The target is a DUF427 domain-containing protein with this sequence: MPIARATIDDIVLAESPTWETVEGNVYFPPTAIQDKSLFVPTDLSTYCPWKGDAAYYSVVIGEKTIPNAAWYYPKPYDAASNIKDHVAFYTNKVNVSVEE

The starting binder is a nanobody (VHH): QVQLVESGGGLVQAGGSLRLSCAASGSISRFDYMGWYRQAPGKQRELVAAIFRSGSTVYADSVKGRFTISRGNAKNTVYLQMNSLSVEDTAVYYCAAFNRVFDRSYGVFIWKGYWGQGTQVTVSS

Co-folded model of the target and the binder:
């Protein structure tokens, strides 16, 4: 059974056998987040014309902070309702893989 | 300077059809995304349909199977064919075009948008 996983330095941030793929990004359901205390909301908001407004998290592991490493859509447009509250990661900041 | 002008709105009976046009002042091939939005009185503006530079399309669930977005690059125009209209489709329809732009302050790509003035569509029962 395939599993999607997001990691930094062998720390598992998200892991799930179910996910969505949109524009080549893996979107983890909110239940896939292993330790929510590592995710610190930021003030960044960006607008996608077909998904709506994205909100952001930095990821904090010990003293290491990876700024604006993850995003999610709390109130997506209808066309993106399948990824509401799902968390995606920038792959240049977080390792994201699907393991068969 | 980008100008987008919508046309083709008007009054139509339920079950009828309309075709909206959005004429751009320059080549539409320069945009990463063009789309149609609508806003009914007292409601938030919502995405109706969009077409990417690649030709891929996105539709709101409420319009799938009834509306079709297309583009005519030679005419610098994006179209919205609206079939099987109902009173719930009554709104001002806006054309918008967007480009991806790098935001140096946050180090992410964002969407910069250009909007038309809108055209009224009214569906009578």
């Amino acid at each position: 059974m395939p599993i999607a996983r997001a990691t930094i330095d062998d720390i598992v941030l998200a892991e799930s056998p179910t996910w969505e793929t949109v524009e080549g990004n893996v979107y983890f359901p909110p239940t896939a987040i292993q330790d929510k205390s590592l995710f610190v909301p930021t003030d960044l908001s960006t607008y996608c014309p077909w998904k709506g407004d994205a909100a952001y998290y930095s990821v904090v592991i010990g003293e290491k902070t990876i700024p604006n490493a993850a995003w999610y859509y709390p109130k997506p447009y209808d066309a993106a309702s399948n990824i509401k509250d799902h968390v995606a990661f920038y792959t240049n900041k977080v390792n994201v893989s699907v393991e068969e | 300077q980008v100008q987008l002008v919508e046309s083709g709105g008007g009054l139509v009976q339920a079950g009828g059809s309309l075709r909206l046009s959005c004429a751009a002042s320059g080549s539409i091939s320069r945009f990463d995304y063009m789309g149609w939005y609508r806003q009914a009185p007292g409601k938030q503006r919502e995405l109706v349909a969009a077409i990417f530079r690649s030709g891929s399309t996105v539709y709101a669930d409420s319009v799938k199977g009834r509306f079709t977005i297309s583009r005519g690059n030679a005419k610098n125009t994006v179209y919205l064919q609206m079939n099987s209209l109902s009173v719930e489709d009554t709104a001002v329809y806006y054309c918008a075009a967007f480009n991806r732009v790098f935001d140096r302050s946050y180090g992410v790509f964002i969407w910069k948008g250009y909007w038309g003035q809108g055209t009224q569509v009214t569906v009578s029962s």

The site combines the target's strand residues T46, Y47, C48 and Y56 with loop residues including L44, P49, W50, Y77, D78, Y90 and K93. In the starting complex, the nanobody's CDR1 and CDR2 meet P49 and W50, while CDR3 lies along the stretch from L44 to P49 and reaches Y90. The framework takes part too, with binder Y37, L47 and D61 against target P49, W50, Y77 and D78. Numbering is sequential along each chain and follows no antibody scheme. All structures here are computed, so every effect on binding is a prediction rather than a measurement.

The first candidate carries Y33I in CDR1, where the tyrosine packs against target P49 and W50 and hydrogen-bonds to the P49 backbone. Predicted affinity rises sharply, and this becomes the working design. The isoleucine keeps only the packing against P49. Since the design gains despite losing a hydrogen bond, a compact aliphatic group probably fits beside the proline ring more comfortably than a long aromatic one.

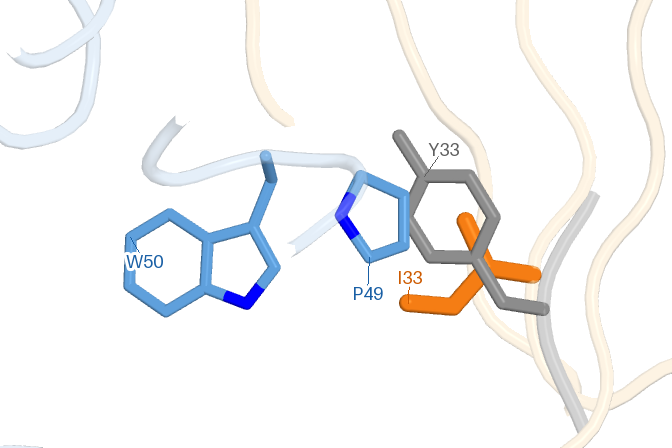
Y33I beside target P49 and W50, with the old side chain in gray, the new one in orange and target residues in blue. Each close-up shows one of several predicted models, with close polar atoms joined by dashes; a bond that most other predictions lack is treated as absent in the text.

In CDR3, F98K replaces a phenylalanine that rests on target Y47 and P49. The substitution is predicted to be strongly deleterious, so F98 stays. The variant has no reliable pose from which to read contacts, but burying a charged amine against these two rings would plausibly be costly.

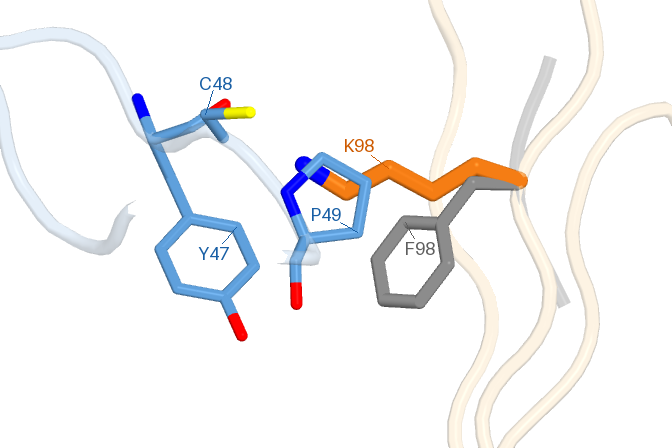
F98K, laid onto the earlier design's pose, with target Y47, C48 and P49.

F98V exchanges the same ring, with its contacts to target Y47 and P49, for a small branched hydrophobe. This too is expected to hurt badly and is set aside. Again the binder cannot be placed with confidence. Hydrophobicity alone seems insufficient here, perhaps because valine lacks the reach and flat face of phenylalanine.

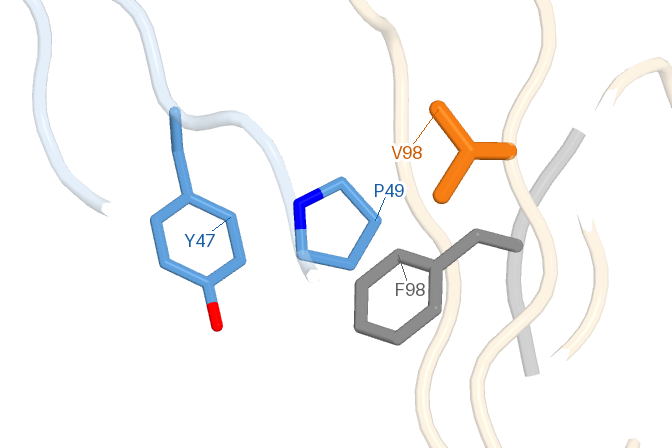
F98V with target Y47 and P49.

Farther along CDR3, Y106W enlarges an aromatic residue that leans on target L44. The change is predicted to be neutral, and the working design keeps its tyrosine. Tryptophan touches the same leucine and finds no new partner, so its extra surface apparently goes unused.

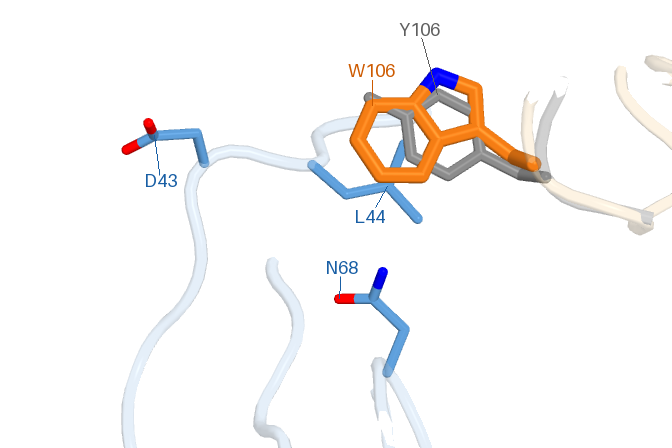
Y106W near target D43, L44 and N68.

Next door, G107D adds an acidic side chain where glycine makes no consistent contact with the target. It is predicted to stabilize the complex and joins Y33I in the working design. The aspartate only grazes target K93, but binder V108 now packs against target L44, and binder F109 gains a backbone hydrogen bond to target Y90. The benefit may come from attraction to the lysine, from a less flexible loop that seats its neighbors better, or from both.

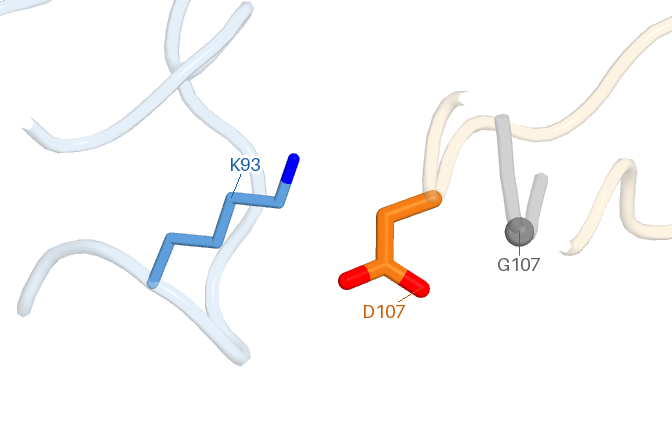
G107D with target K93.

F109Y adds a hydroxyl to the CDR3 residue making that backbone hydrogen bond to target Y90. Predicted affinity is essentially unchanged, and the substitution is not kept. The bond persists, the new ring packs against Y90, and binder V58 picks up target W50. Additional contacts in a model evidently need not add up to a gain.

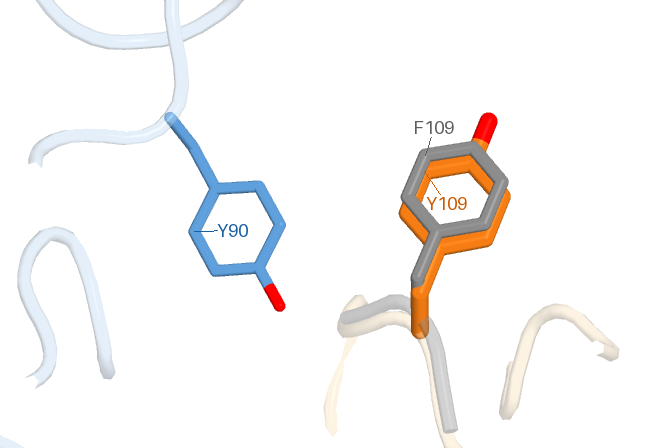
F109Y with target Y90.

F109I removes the aromatic ring from the same residue, again at the backbone link to target Y90. This is also predicted to be neutral, leaving F109 in place. The hydrogen bond survives, and binder I33 makes contact with target W50. An interaction made through the main chain would explain why phenylalanine, tyrosine and isoleucine serve about equally well.

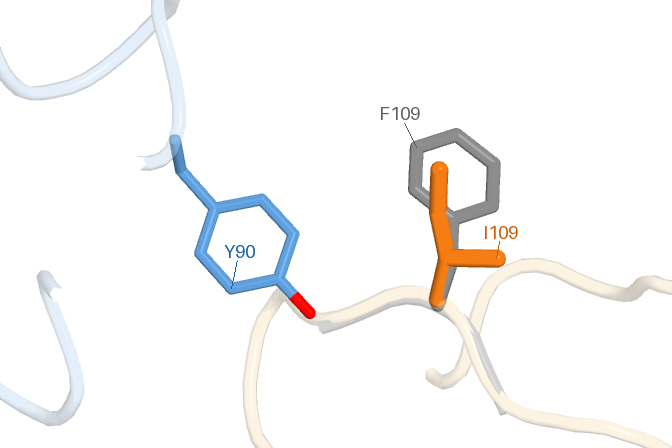
F109I with target Y90.

W111Y puts a smaller aromatic in CDR3 where tryptophan covers target C48 and P49. It is expected neither to help nor to hurt, and W111 is retained. Tyrosine covers the same residues, while binder V58 trades target A79 for W50. A single ring seems to supply the packing this spot needs.

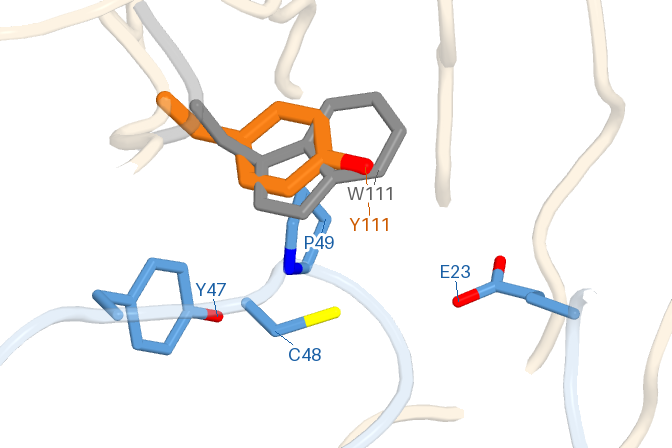
W111Y among target E23, Y47, C48 and P49.

Back at binder position 106, Y106T swaps the ring lying against target L44 for a short, partly polar side chain. Predicted affinity holds level, so the working design is unchanged. Threonine still reaches L44, which suggests that this contact does not depend on an aromatic ring.

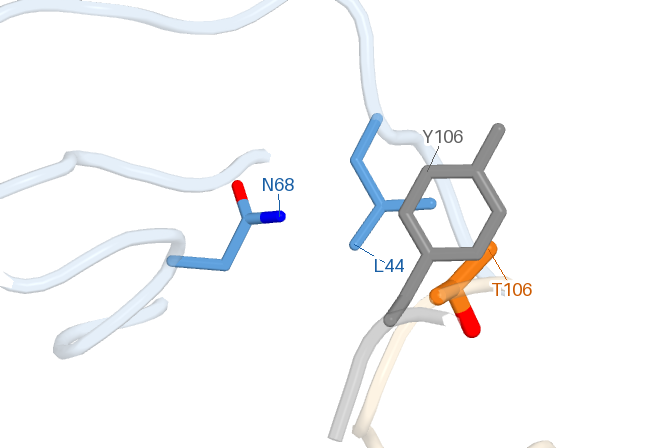
Y106T near target L44 and N68.

Y106L offers target L44 a purely aliphatic partner in place of the tyrosine. The substitution is predicted to be beneficial and is carried forward with Y33I and G107D. Leucine packs against L44, and binder I110 loses its contact with target T46. The contacts alone do not explain the gain, since every residue tried here touches L44. Leucine may simply match its shape better than the large rings or the short threonine.

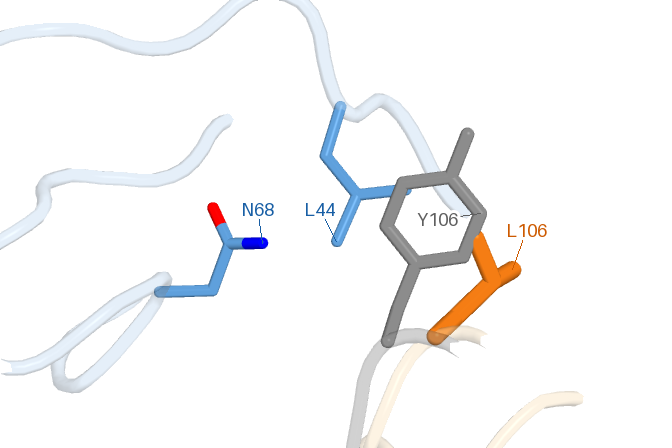
Y106L near target L44 and N68.

In CDR1, I33L moves the branch point of the side chain that sits on target P49. Predicted affinity falls, and isoleucine stays. Leucine touches both P49 and W50, as the starting tyrosine did, and binder V58 also meets W50. Because the two isomers are the same size, the difference is probably one of shape, with branching close to the backbone fitting better than bulk carried out toward W50.

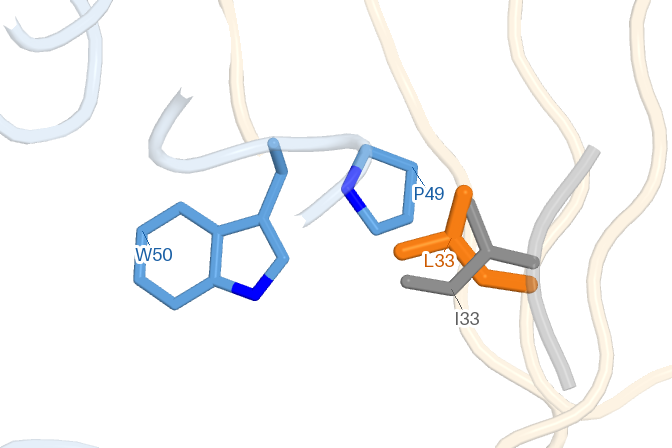
I33L beside target P49 and W50.

F52Y adds a hydroxyl to the CDR2 phenylalanine that lies against target W50. It is predicted to destabilize the complex severely and is dropped. The tyrosine hydrogen-bonds to target E23 and W50 in place of the former packing. Elsewhere, binder V58 shifts from target A79 to W50, and binder W115 meets target Y47. A likely reading is that the new bonds fail to repay the lost packing and the cost of stripping water from the polar groups.

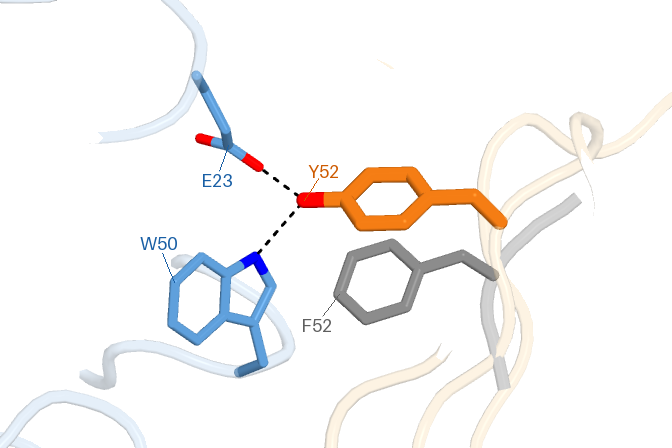
F52Y with target E23 and W50.

V108A trims a CDR3 valine nestled among target L44, Y56 and Y90. This is expected to reduce affinity, so valine remains. Alanine reaches only Y90. The salt bridge that binder D107 makes with target K93 in the working design disappears, as does the backbone hydrogen bond from binder F109 to Y90, and binder Y37 moves its packing from target P49 to Y77. The valine thus appears both to fill a hydrophobic hollow and to hold its neighbors in position.

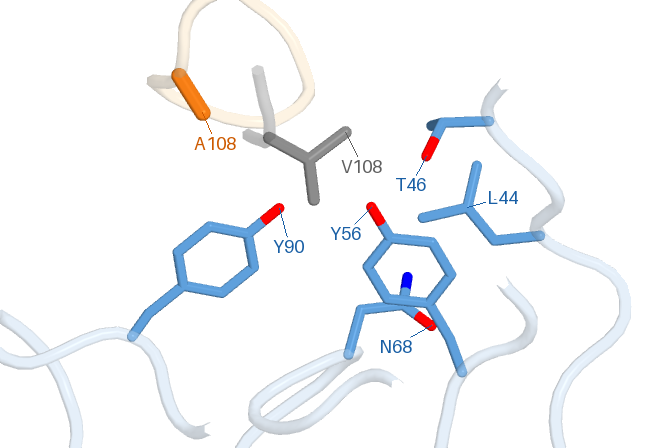
V108A among target L44, T46, Y56, N68 and Y90.

F98D places a carboxylate where the binder's phenylalanine spans target Y47 and P49. The substitution is predicted to be deleterious and is not adopted. Aspartate keeps P49 but loses Y47, and binder Y37 again slides from P49 to Y77. Binder V108 also lets go of target L44, and F109 loses its bond to target Y90. As with lysine and valine, the simplest inference is that the missing ring matters, here seemingly for the seating of the wider CDR3 loop as well.

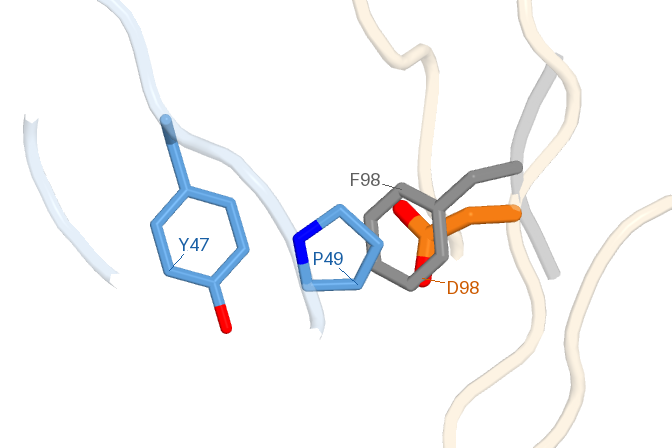
F98D with target Y47 and P49.

I33F puts an aromatic ring, without tyrosine's hydroxyl, where isoleucine packs against target P49. Predicted affinity drops steeply, and the working design keeps I33. Phenylalanine contacts P49 and W50, and binder I110 regains target T46. Both aromatics fare much worse than isoleucine, which points to the bulk of the ring as the likely problem.

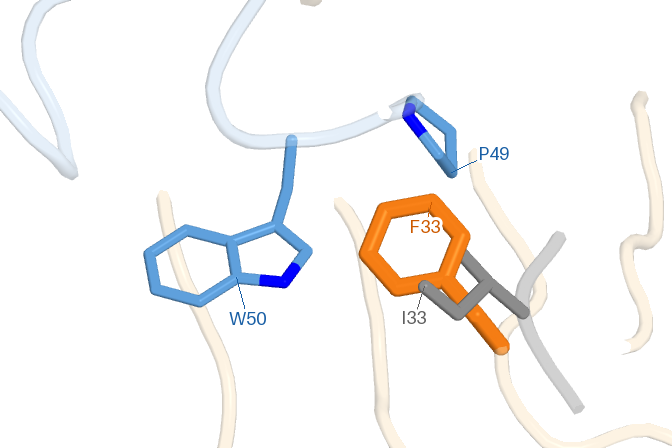
I33F beside target P49 and W50.

I33R replaces the same isoleucine on target P49 with a long, positively charged side chain. It is expected to reduce affinity greatly and is not taken up. No dependable pose emerges, so the contacts offer no explanation. Arginine's length and charge would both be awkward in what seems to be a tight, nonpolar space.

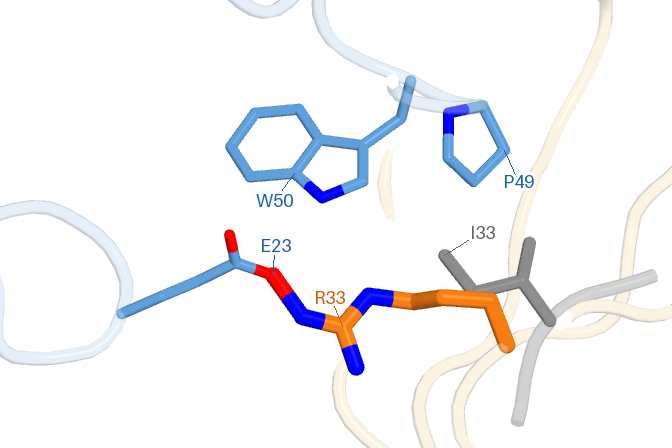
I33R with target E23, P49 and W50.

The best design of the series combines Y33I, G107D and Y106L. Its interface is modeled with confidence, and it is predicted to bind far better than the starting nanobody. Its sequence is: QVQLVESGGGLVQAGGSLRLSCAASGSISRFDIMGWYRQAPGKQRELVAAIFRSGSTVYADSVKGRFTISRGNAKNTVYLQMNSLSVEDTAVYYCAAFNRVFDRSLDVFIWKGYWGQGTQVTVSS

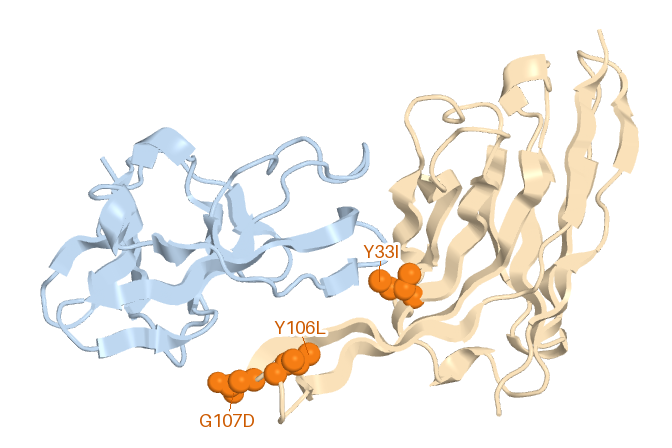
The whole final complex, with the target in pale blue, the binder in pale orange and the side chains that differ from the start as orange spheres.

For this target, the predictions favor closely fitted, nonpolar packing around Y47, P49 and W50. Binder position 33 does best with isoleucine against P49, position 52 with phenylalanine against W50, and position 98 with phenylalanine across Y47 and P49. Position 111 accepts either tryptophan or tyrosine over C48 and P49. The binder's framework residues Y37, L47 and D61 remain in the interface, but no candidate tests them.

Around target L44 and Y90, the models prefer leucine at binder position 106, valine at 108, and an aspartate at 107 within reach of target K93. Position 109 bonds through its backbone and tolerates each of the large side chains tried. The predictions argue against aromatic bulk, leucine or arginine at 33, a hydroxyl on the ring at 52, a small or charged residue at 98, and a shorter side chain at 108. Across the series they appear to reward the fit of a side chain more than extra contacts or hydrogen bonds.